# Nanobody design against ribosomal protein uS7

The target is small ribosomal subunit protein uS7 from Halococcus morrhuae.

Target sequence: MSESEAPEPDQPAGAEEATGAKLFERWDVTGIEYDDPSTERYITVTPVEHTMGRHAGKQFQKSEISIVERLINRLMQTDENTGKKQQATRIVRNAFDLIAERTEESPVQVLVSAVENAAPREETVRLKYGGISVPQAVDVAPQRRVDQALKFIAEGTHSASFKSPTDAHEALAEQLTGAANYDVQTYAVNQKEEKERVAAAAR

Starting nanobody, numbered sequentially along the chain: EVQLVESGGGLVQAGGSLGLSCSASGLIFRRYIMGWYRQAPGKQREFVARIMPLGKTEYADTVKGRFTISRDNAKNTVYLQMNSLKPEDTAVYYCSSTRGLYDTYWGQGTLVTVSS

Modelled complex:
Amino acid sequence: MSESEAPEPDQPAGAEEATGAKLFERWDVTGIEYDDPSTERYITVTPVEHTMGRHAGKQFQKSEISIVERLINRLMQTDENTGKKQQATRIVRNAFDLIAERTEESPVQVLVSAVENAAPREETVRLKYGGISVPQAVDVAPQRRVDQALKFIAEGTHSASFKSPTDAHEALAEQLTGAANYDVQTYAVNQKEEKERVAAAAR
Amino acid sequence: EVQLVESGGGLVQAGGSLGLSCSASGLIFRRYIMGWYRQAPGKQREFVARIMPLGKTEYADTVKGRFTISRDNAKNTVYLQMNSLKPEDTAVYYCSSTRGLYDTYWGQGTLVTVSS
């Protein structure tokens, strides 16, 4: 038996720098669990909500853009928020506060789960055979699955807040929480389920 | 194969308490809405409580304030703490798991008898 002491290493470890950077100055973006490996690399989580200035001079691919920024961009495409990125960002920020308050979960994790749950795996396309258009079931590419999930989330948010006493950020929080719960009453999950059901019937 | 196994049922005096548990296997537990239903003899199965993946709970009016549903995702287990039990709570209690319109599973049930 021995004890003893050993000289302490002098070199710093190559440990990853703990960034400390947090999305919206509040939310940790590390430790996110993904349930769907097929879409995981298309759901990028970073501590910034905008990419301007980080990749100056380079064109971004969709998969390199944070999922939060992609959601913000989709919200900008609704009639109420067209071209209003600061307003859409505020809607997302305020929705995240509600989600954290209501669920005791990270709103970043809730968003990731919501996107995974709202992403249809199959859809129909119309193929032409001699001038006749026939619906056919096809698998959806992973990037498009994520795009469609974000589309459904934004559409559900708009539908719930348009001409309603429900604010947009409250509608978004409900949409994301419902989708993360896989609640079929949620617009995004309902749209995903319907799209997959129609595709199953076309096989 | 999905399995839901209830335990904790038994005989208890009115006013007493009883804790039920339901262990799940063969599914990704954290993704499912977990719930409890009950069926008294000669009656339809009725909703008691459910808990969403993110923890939101819902209760039937007849048990609100007396029953508490909870889940432990690390143990793949859902619980029902039943307090202030009444003879009309006597039933077979069934665990359920639900995801979407088409994916609902049931346990075999555990009998709870509340004597006066």

All structures and mutation effects here come from computed predictions rather than measurements.

## CDR2 and its neighbouring loops

Round 1 changes the binder's Leu54 to Tyr: no predicted change in binding. The leucine, in CDR2, rests against target Asn181 and hydrogen-bonds to it through the backbone. Tyrosine keeps these contacts, spreads across target Thr103, Glu105, Gln109, Val110, Ser113 and Ala180, and hydrogen-bonds to Ser113. However, the pose shifts, and binder Tyr102 loses its hydrogen bond to target Arg197, which may cancel the local gain. The starting design remains the reference, the best design so far.

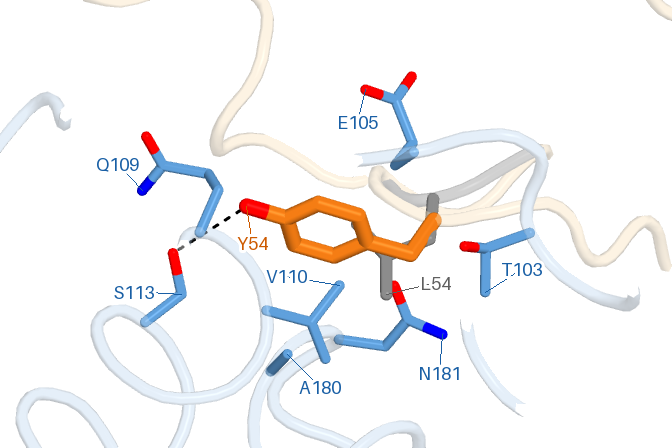
Leu54 to Tyr beside target Val110, Ser113 and Asn181, with the old side chain gray, the new one orange and target residues blue. Throughout, dashed lines are the polar contacts of just the one model drawn; a bond that most other predictions lack is treated as absent in the text.

As for round 2, which combines Arg31 to Lys, Pro53 to Gln and Gly100 to Asn, the binder ends up binding far worse in the prediction. In the reference, Arg31 of CDR1 forms a salt bridge with target Asp35, Pro53 lies against target Asn181, and Gly100 of CDR3 grazes target Tyr182, Val184 and Glu193. The mutant has no reliable placement. Proline restricts a backbone and glycine frees it, so replacing both could reshape the loops, but no single mutation can be blamed.

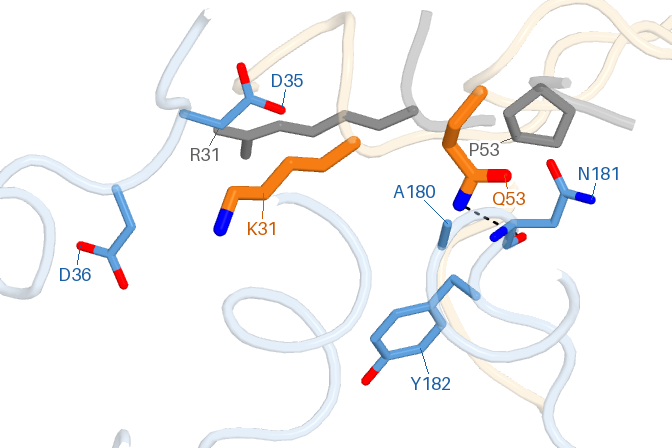
Arg31 to Lys and Pro53 to Gln, with target Asp35, Asn181 and Tyr182.

The round 3 mutant, Met52 to Ile with Leu54 to Arg, is classed as strongly reducing predicted affinity. Both original CDR2 side chains lean on target Asn181, and with both replaced the model cannot settle on a complex. Isoleucine branches close to the backbone, while arginine puts a charge where a hydrophobic group was. Either might disturb the fit, and the reference stays.

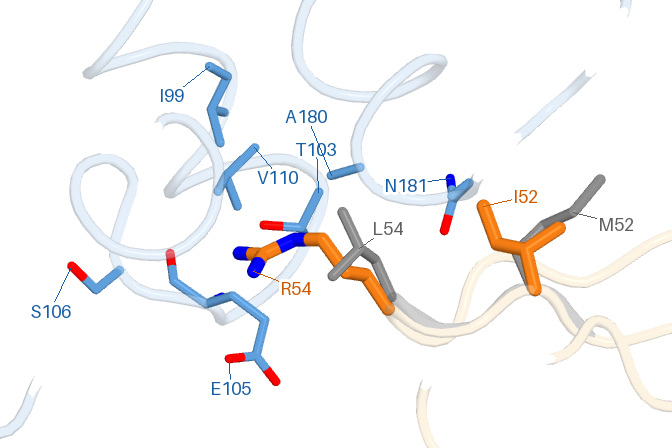
Met52 to Ile and Leu54 to Arg, laid onto the earlier pose near target Thr103, Val110 and Asn181.

From what the model says, round 4's Lys56 to Gln likely enhances binding. This CDR2 lysine has no consistent partner, whereas glutamine hydrogen-bonds to target Asn181. A neutral amide can both donate and accept hydrogen bonds, which plausibly suits an asparagine partner. The gain comes even though binder Tyr102 loses its hydrogen bond to target Arg197, and Gln56 enters the reference.

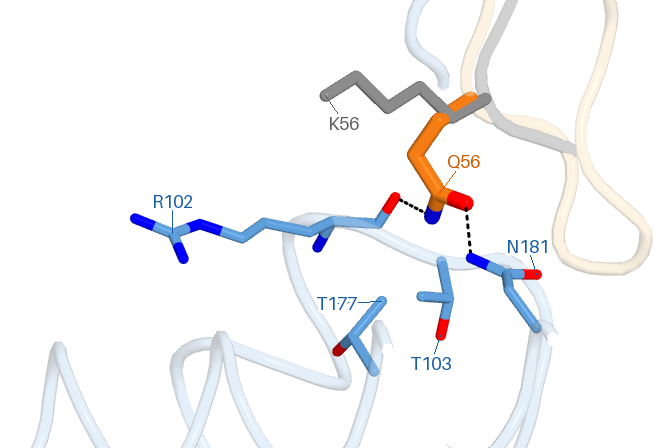
Lys56 to Gln, with target Arg102, Thr103, Thr177 and Asn181.

Round 5 makes Leu54 to Lys, Thr57 to Ser and Leu101 to Phe: a far worse predicted binder. In the reference, Leu54 touches target Glu105 and Asn181, Thr57 has no lasting contact, and Leu101 of CDR3 meets target Val184. No dependable pose emerges for the mutant. Lysine might seem a good partner for Glu105, but any such benefit fails to rescue this combination.

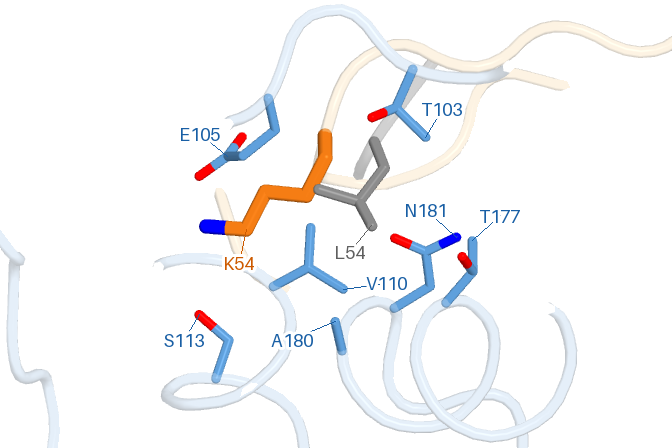
Leu54 to Lys, with target Glu105, Val110 and Asn181.

With round 6's Arg31 to Tyr, Leu54 to Lys and Gly100 to Arg, the binder again ends up with far weaker predicted binding. Its position on the target becomes uncertain. Tyrosine cannot reproduce Arg31's salt bridge to target Asp35, and arginine demands room that Gly100 does not. Lys54 is shared with round 5, which makes it a suspect without isolating it. Neither mutant is carried forward.

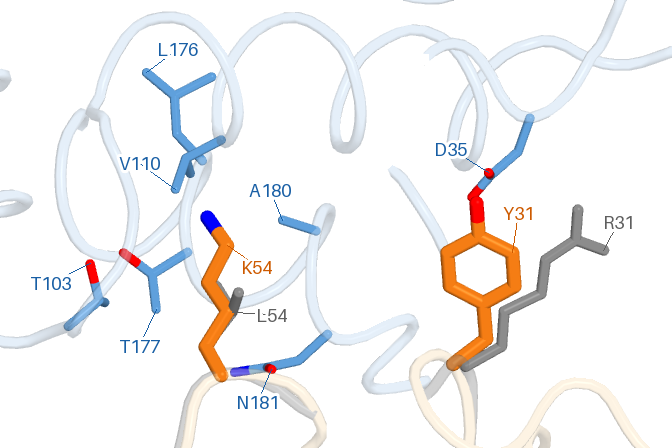
Arg31 to Tyr and Leu54 to Lys, laid onto the earlier pose near target Asp35, Val110 and Asn181.

## CDR3 and the surface around target Glu193

Round 7's mutant, Leu101 to Arg, falls in the affinity-enhancing class by prediction. Leucine offers only a nonpolar contact with target Val184. Arginine hydrogen-bonds to target Asn190, and its backbone bonds to target Glu193. Both partners lie in a helical stretch with acidic side chains, which probably welcomes a long, positively charged hydrogen-bond donor. Arg101 joins the reference.

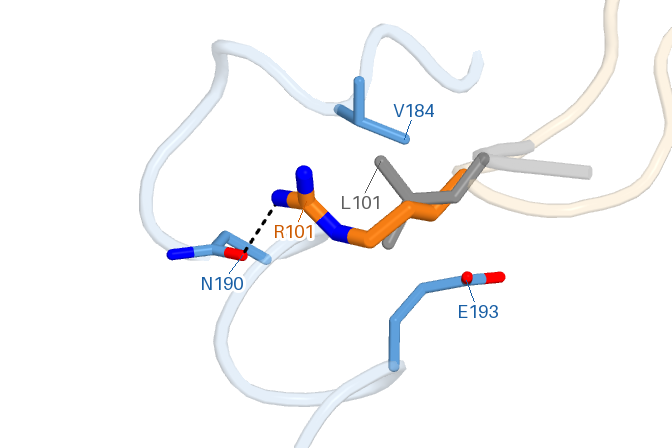
Leu101 to Arg, with target Val184, Asn190 and Glu193.

According to the model, Gly100 to Tyr in round 8 likely diminishes binding. Where glycine only brushes the target, the new ring lies against target Tyr182, and binder Leu54 picks up contact with target Glu105. But neighbouring Arg101 loses its backbone hydrogen bond to target Glu193. The added bulk may push CDR3 out of its preferred position, and the reference keeps glycine.

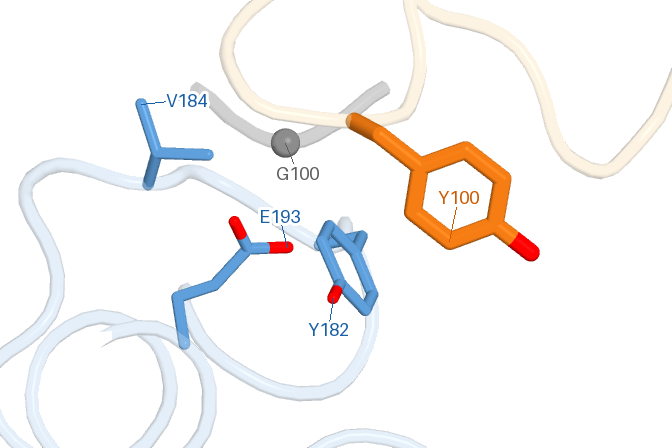
Gly100 to Tyr, with target Tyr182, Val184 and Glu193.

Round 9 pairs Leu54 to Ser with Arg101 to His: a much worse binder, as modelled. No convincing complex is found. Serine offers little of leucine's surface to target Asn181, and histidine, shorter than arginine and mostly uncharged, may not preserve the bonds to target Asn190 and Glu193. With CDR2 and CDR3 altered together, their shares of the loss are unknown. The reference is unchanged.

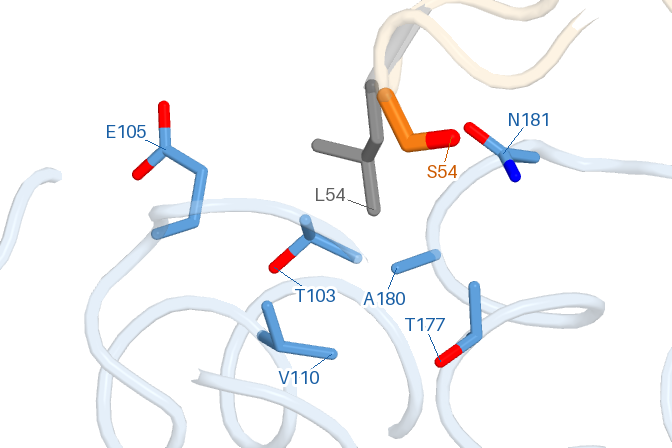
Leu54 to Ser, laid onto the earlier pose near target Thr103, Val110 and Asn181.

## Around target Asn181, Asp183 and Asp35

As for Met52 to Tyr with Glu58 to Asn in round 10, the binder ends up with better predicted binding. Methionine touches target Asn181, and the broader tyrosine ring extends that contact to Asp183 in the adjoining target loop. Position 58 has no stable contact before or after. The ring is the visible explanation, although removing a negative charge near an acidic surface could also help. Both mutations pass into the reference.

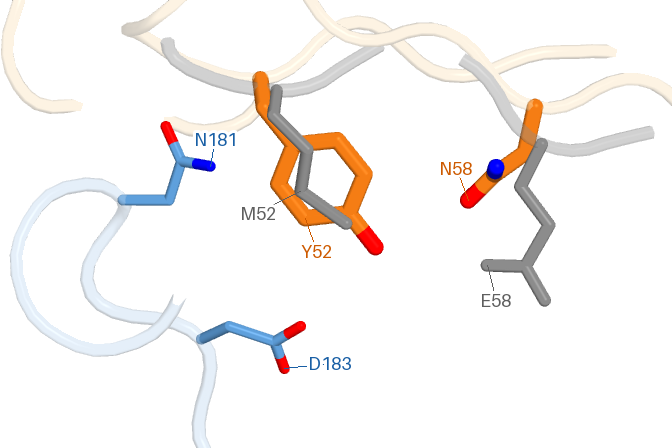
Met52 to Tyr and Glu58 to Asn, with target Asn181 and Asp183.

The round 11 mutant carries Arg31 to Lys, Gly55 to Asn and Thr104 to Ile, and its predicted classification is affinity-enhancing. Lys31 stays against target Asp35 but lacks arginine's salt bridge. Positions 55 and 104 make no persistent contact in either form. The gains appear elsewhere: binder Ile33 meets target Asp183, Gly100 forms a backbone-to-backbone hydrogen bond with target Tyr182, and Arg101 settles against target Val184.

This suggests a subtle reseating of the loops, though the contacts do not reveal which mutation causes it. All three are kept in the reference. Lys31 is evidently tolerable here, which points suspicion for round 2 toward the changes at Pro53 and Gly100.

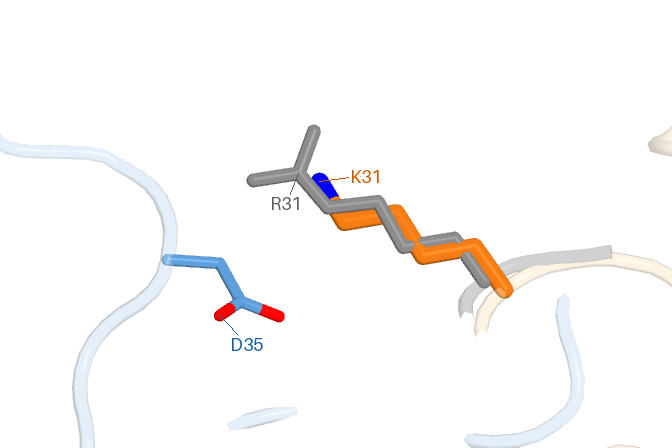
Arg31 to Lys, with target Asp35.

The model indicates that round 12's Ile33 to Phe, Leu54 to Glu and Arg101 to Asp likely diminish binding severely. By this stage the reference has Leu54 nestled among target Thr103, Val110, Thr177 and Asn181, and Arg101 has a salt bridge to target Glu194. The mutant cannot be placed with confidence. Glu54 would bring charge to a partly nonpolar patch, Asp101 would face like charges, and Phe33 could crowd target Asp183. Any of these may contribute, and none is retained.

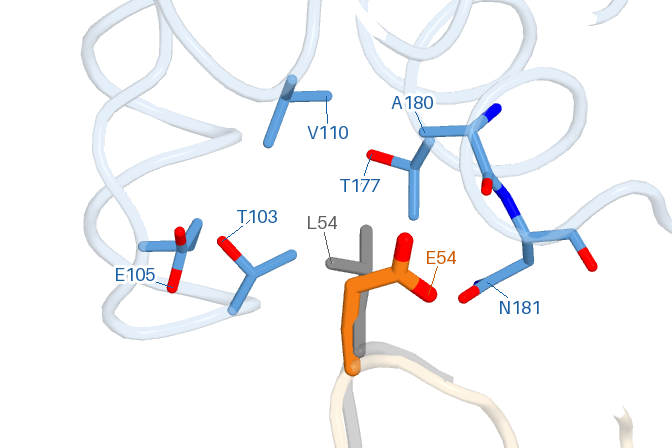
Leu54 to Glu, laid onto the earlier pose near target Thr103, Glu105, Val110 and Thr177.

## Side chains along the CDR3 and CDR2 contacts

Round 13 changes Arg101 to Asn: essentially no change in predicted binding. Asparagine gives up the hydrogen bond to target Asn190 and the salt bridge to Glu194. It preserves the contact with target Val184 and the backbone bond to Glu193, and adds a side-chain bond to Glu193. Positive charge therefore seems dispensable when another polar group can engage this helix. The reference keeps arginine.

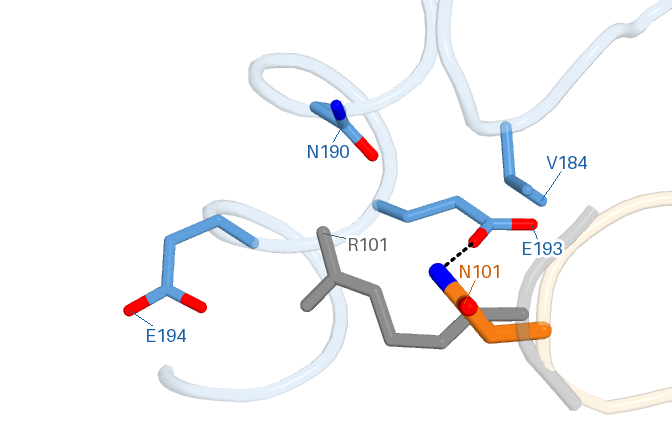
Arg101 to Asn, with target Val184, Asn190, Glu193 and Glu194.

With Tyr102 to Phe in round 14, the binder is expected to bind about as well as before. Either ring lies along target Glu193 and Arg197, suggesting that the hydroxyl adds little. Binder Arg101 loses its hydrogen bond to target Asn190 without evident cost, consistent with round 13. Tyrosine stays.

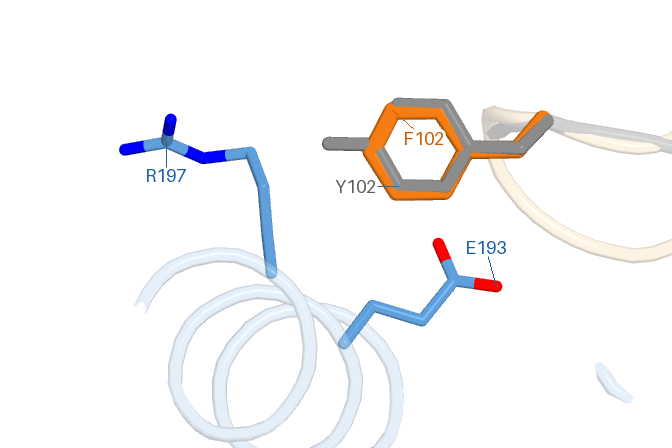
Tyr102 to Phe, with target Glu193 and Arg197.

Round 15's mutant, Tyr52 to Phe, is classed as neutral for predicted affinity. Phenylalanine covers target Asn181 and Asp183 just as tyrosine does. Although both partners are polar, the binder appears to use the ring's surface more than its hydroxyl. The reference is again unchanged.

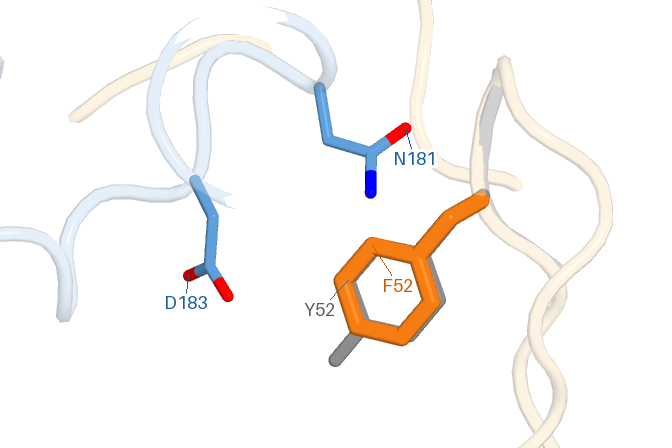
Tyr52 to Phe, with target Asn181 and Asp183.

From what the model says, Ile33 to Asn with Leu54 to Phe in round 16 likely weakens binding greatly. Asn33 loses isoleucine's contact with target Asp183 and only skims Asn181 and Tyr182. Phe54 keeps the backbone bond to target Asn181 and covers much the same broad patch as Tyr54 in round 1. Binder Gln56 trades its bond to Asn181 for one to the backbone of target Arg102, and touches target Thr177. In CDR3, Gly100 and Arg101 lose their backbone bonds to target Tyr182 and Glu193.

As in round 1, a ring at 54 accompanies lost bonding in CDR3. Tyrosine alone was neutral, however, so bulk may not be the whole explanation, and Asn33 could matter as much. The mutant is set aside.

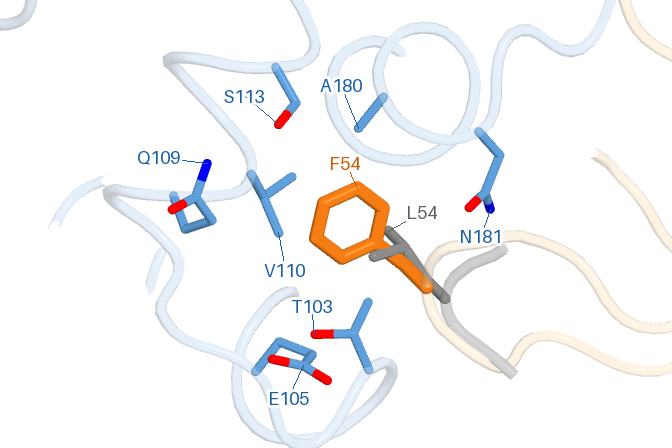
Leu54 to Phe, with target Thr103, Gln109, Val110, Ser113 and Asn181.

## What the target asks of a binder

The best design is the reference from round 11, carrying Lys31, Tyr52, Asn55, Gln56, Asn58, Arg101 and Ile104. It has a confidently modelled interface and is predicted to bind far better than the starting nanobody.

Final sequence: EVQLVESGGGLVQAGGSLGLSCSASGLIFRKYIMGWYRQAPGKQREFVARIYPLNQTNYADTVKGRFTISRDNAKNTVYLQMNSLKPEDTAVYYCSSTRGRYDIYWGQGTLVTVSS

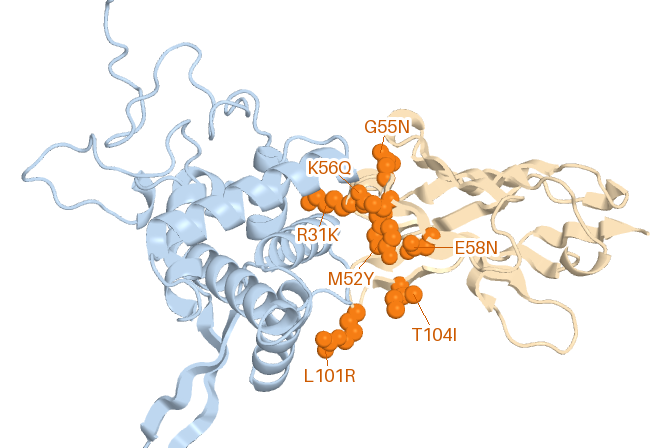
The final complex, with the target pale blue, the binder pale orange and side chains that differ from the start shown as orange spheres.

The predictions favor a CDR2 that surrounds target Asn181: an aromatic ring at 52, proline at 53, leucine at 54 and a hydrogen-bonding glutamine at 56. Leu54 also covers target Thr103, Val110 and Thr177. In CDR1, they favor keeping Ile33 against target Asp183 and basic residues beside target Asp35, where Arg30 supplies the salt bridge and Lys31 adds contact.

In CDR3, the favored arrangement has Arg99 bonding to target Asn117 and lying against Tyr182, with Gly100 letting the backbone approach Tyr182. Position 101 suits a polar donor, arginine or asparagine, near target Glu193, and position 102 accepts tyrosine or phenylalanine against target Glu193 and Arg197.

The predictions argue against bulk at 100. They also discourage charged or small polar residues at 54, an acid at 101 and replacing Ile33, although those changes were seen only in combinations. Above all, they favor preserving the backbone hydrogen bonds to target Asn181, Tyr182 and Glu193 over enlarging any one patch of contact.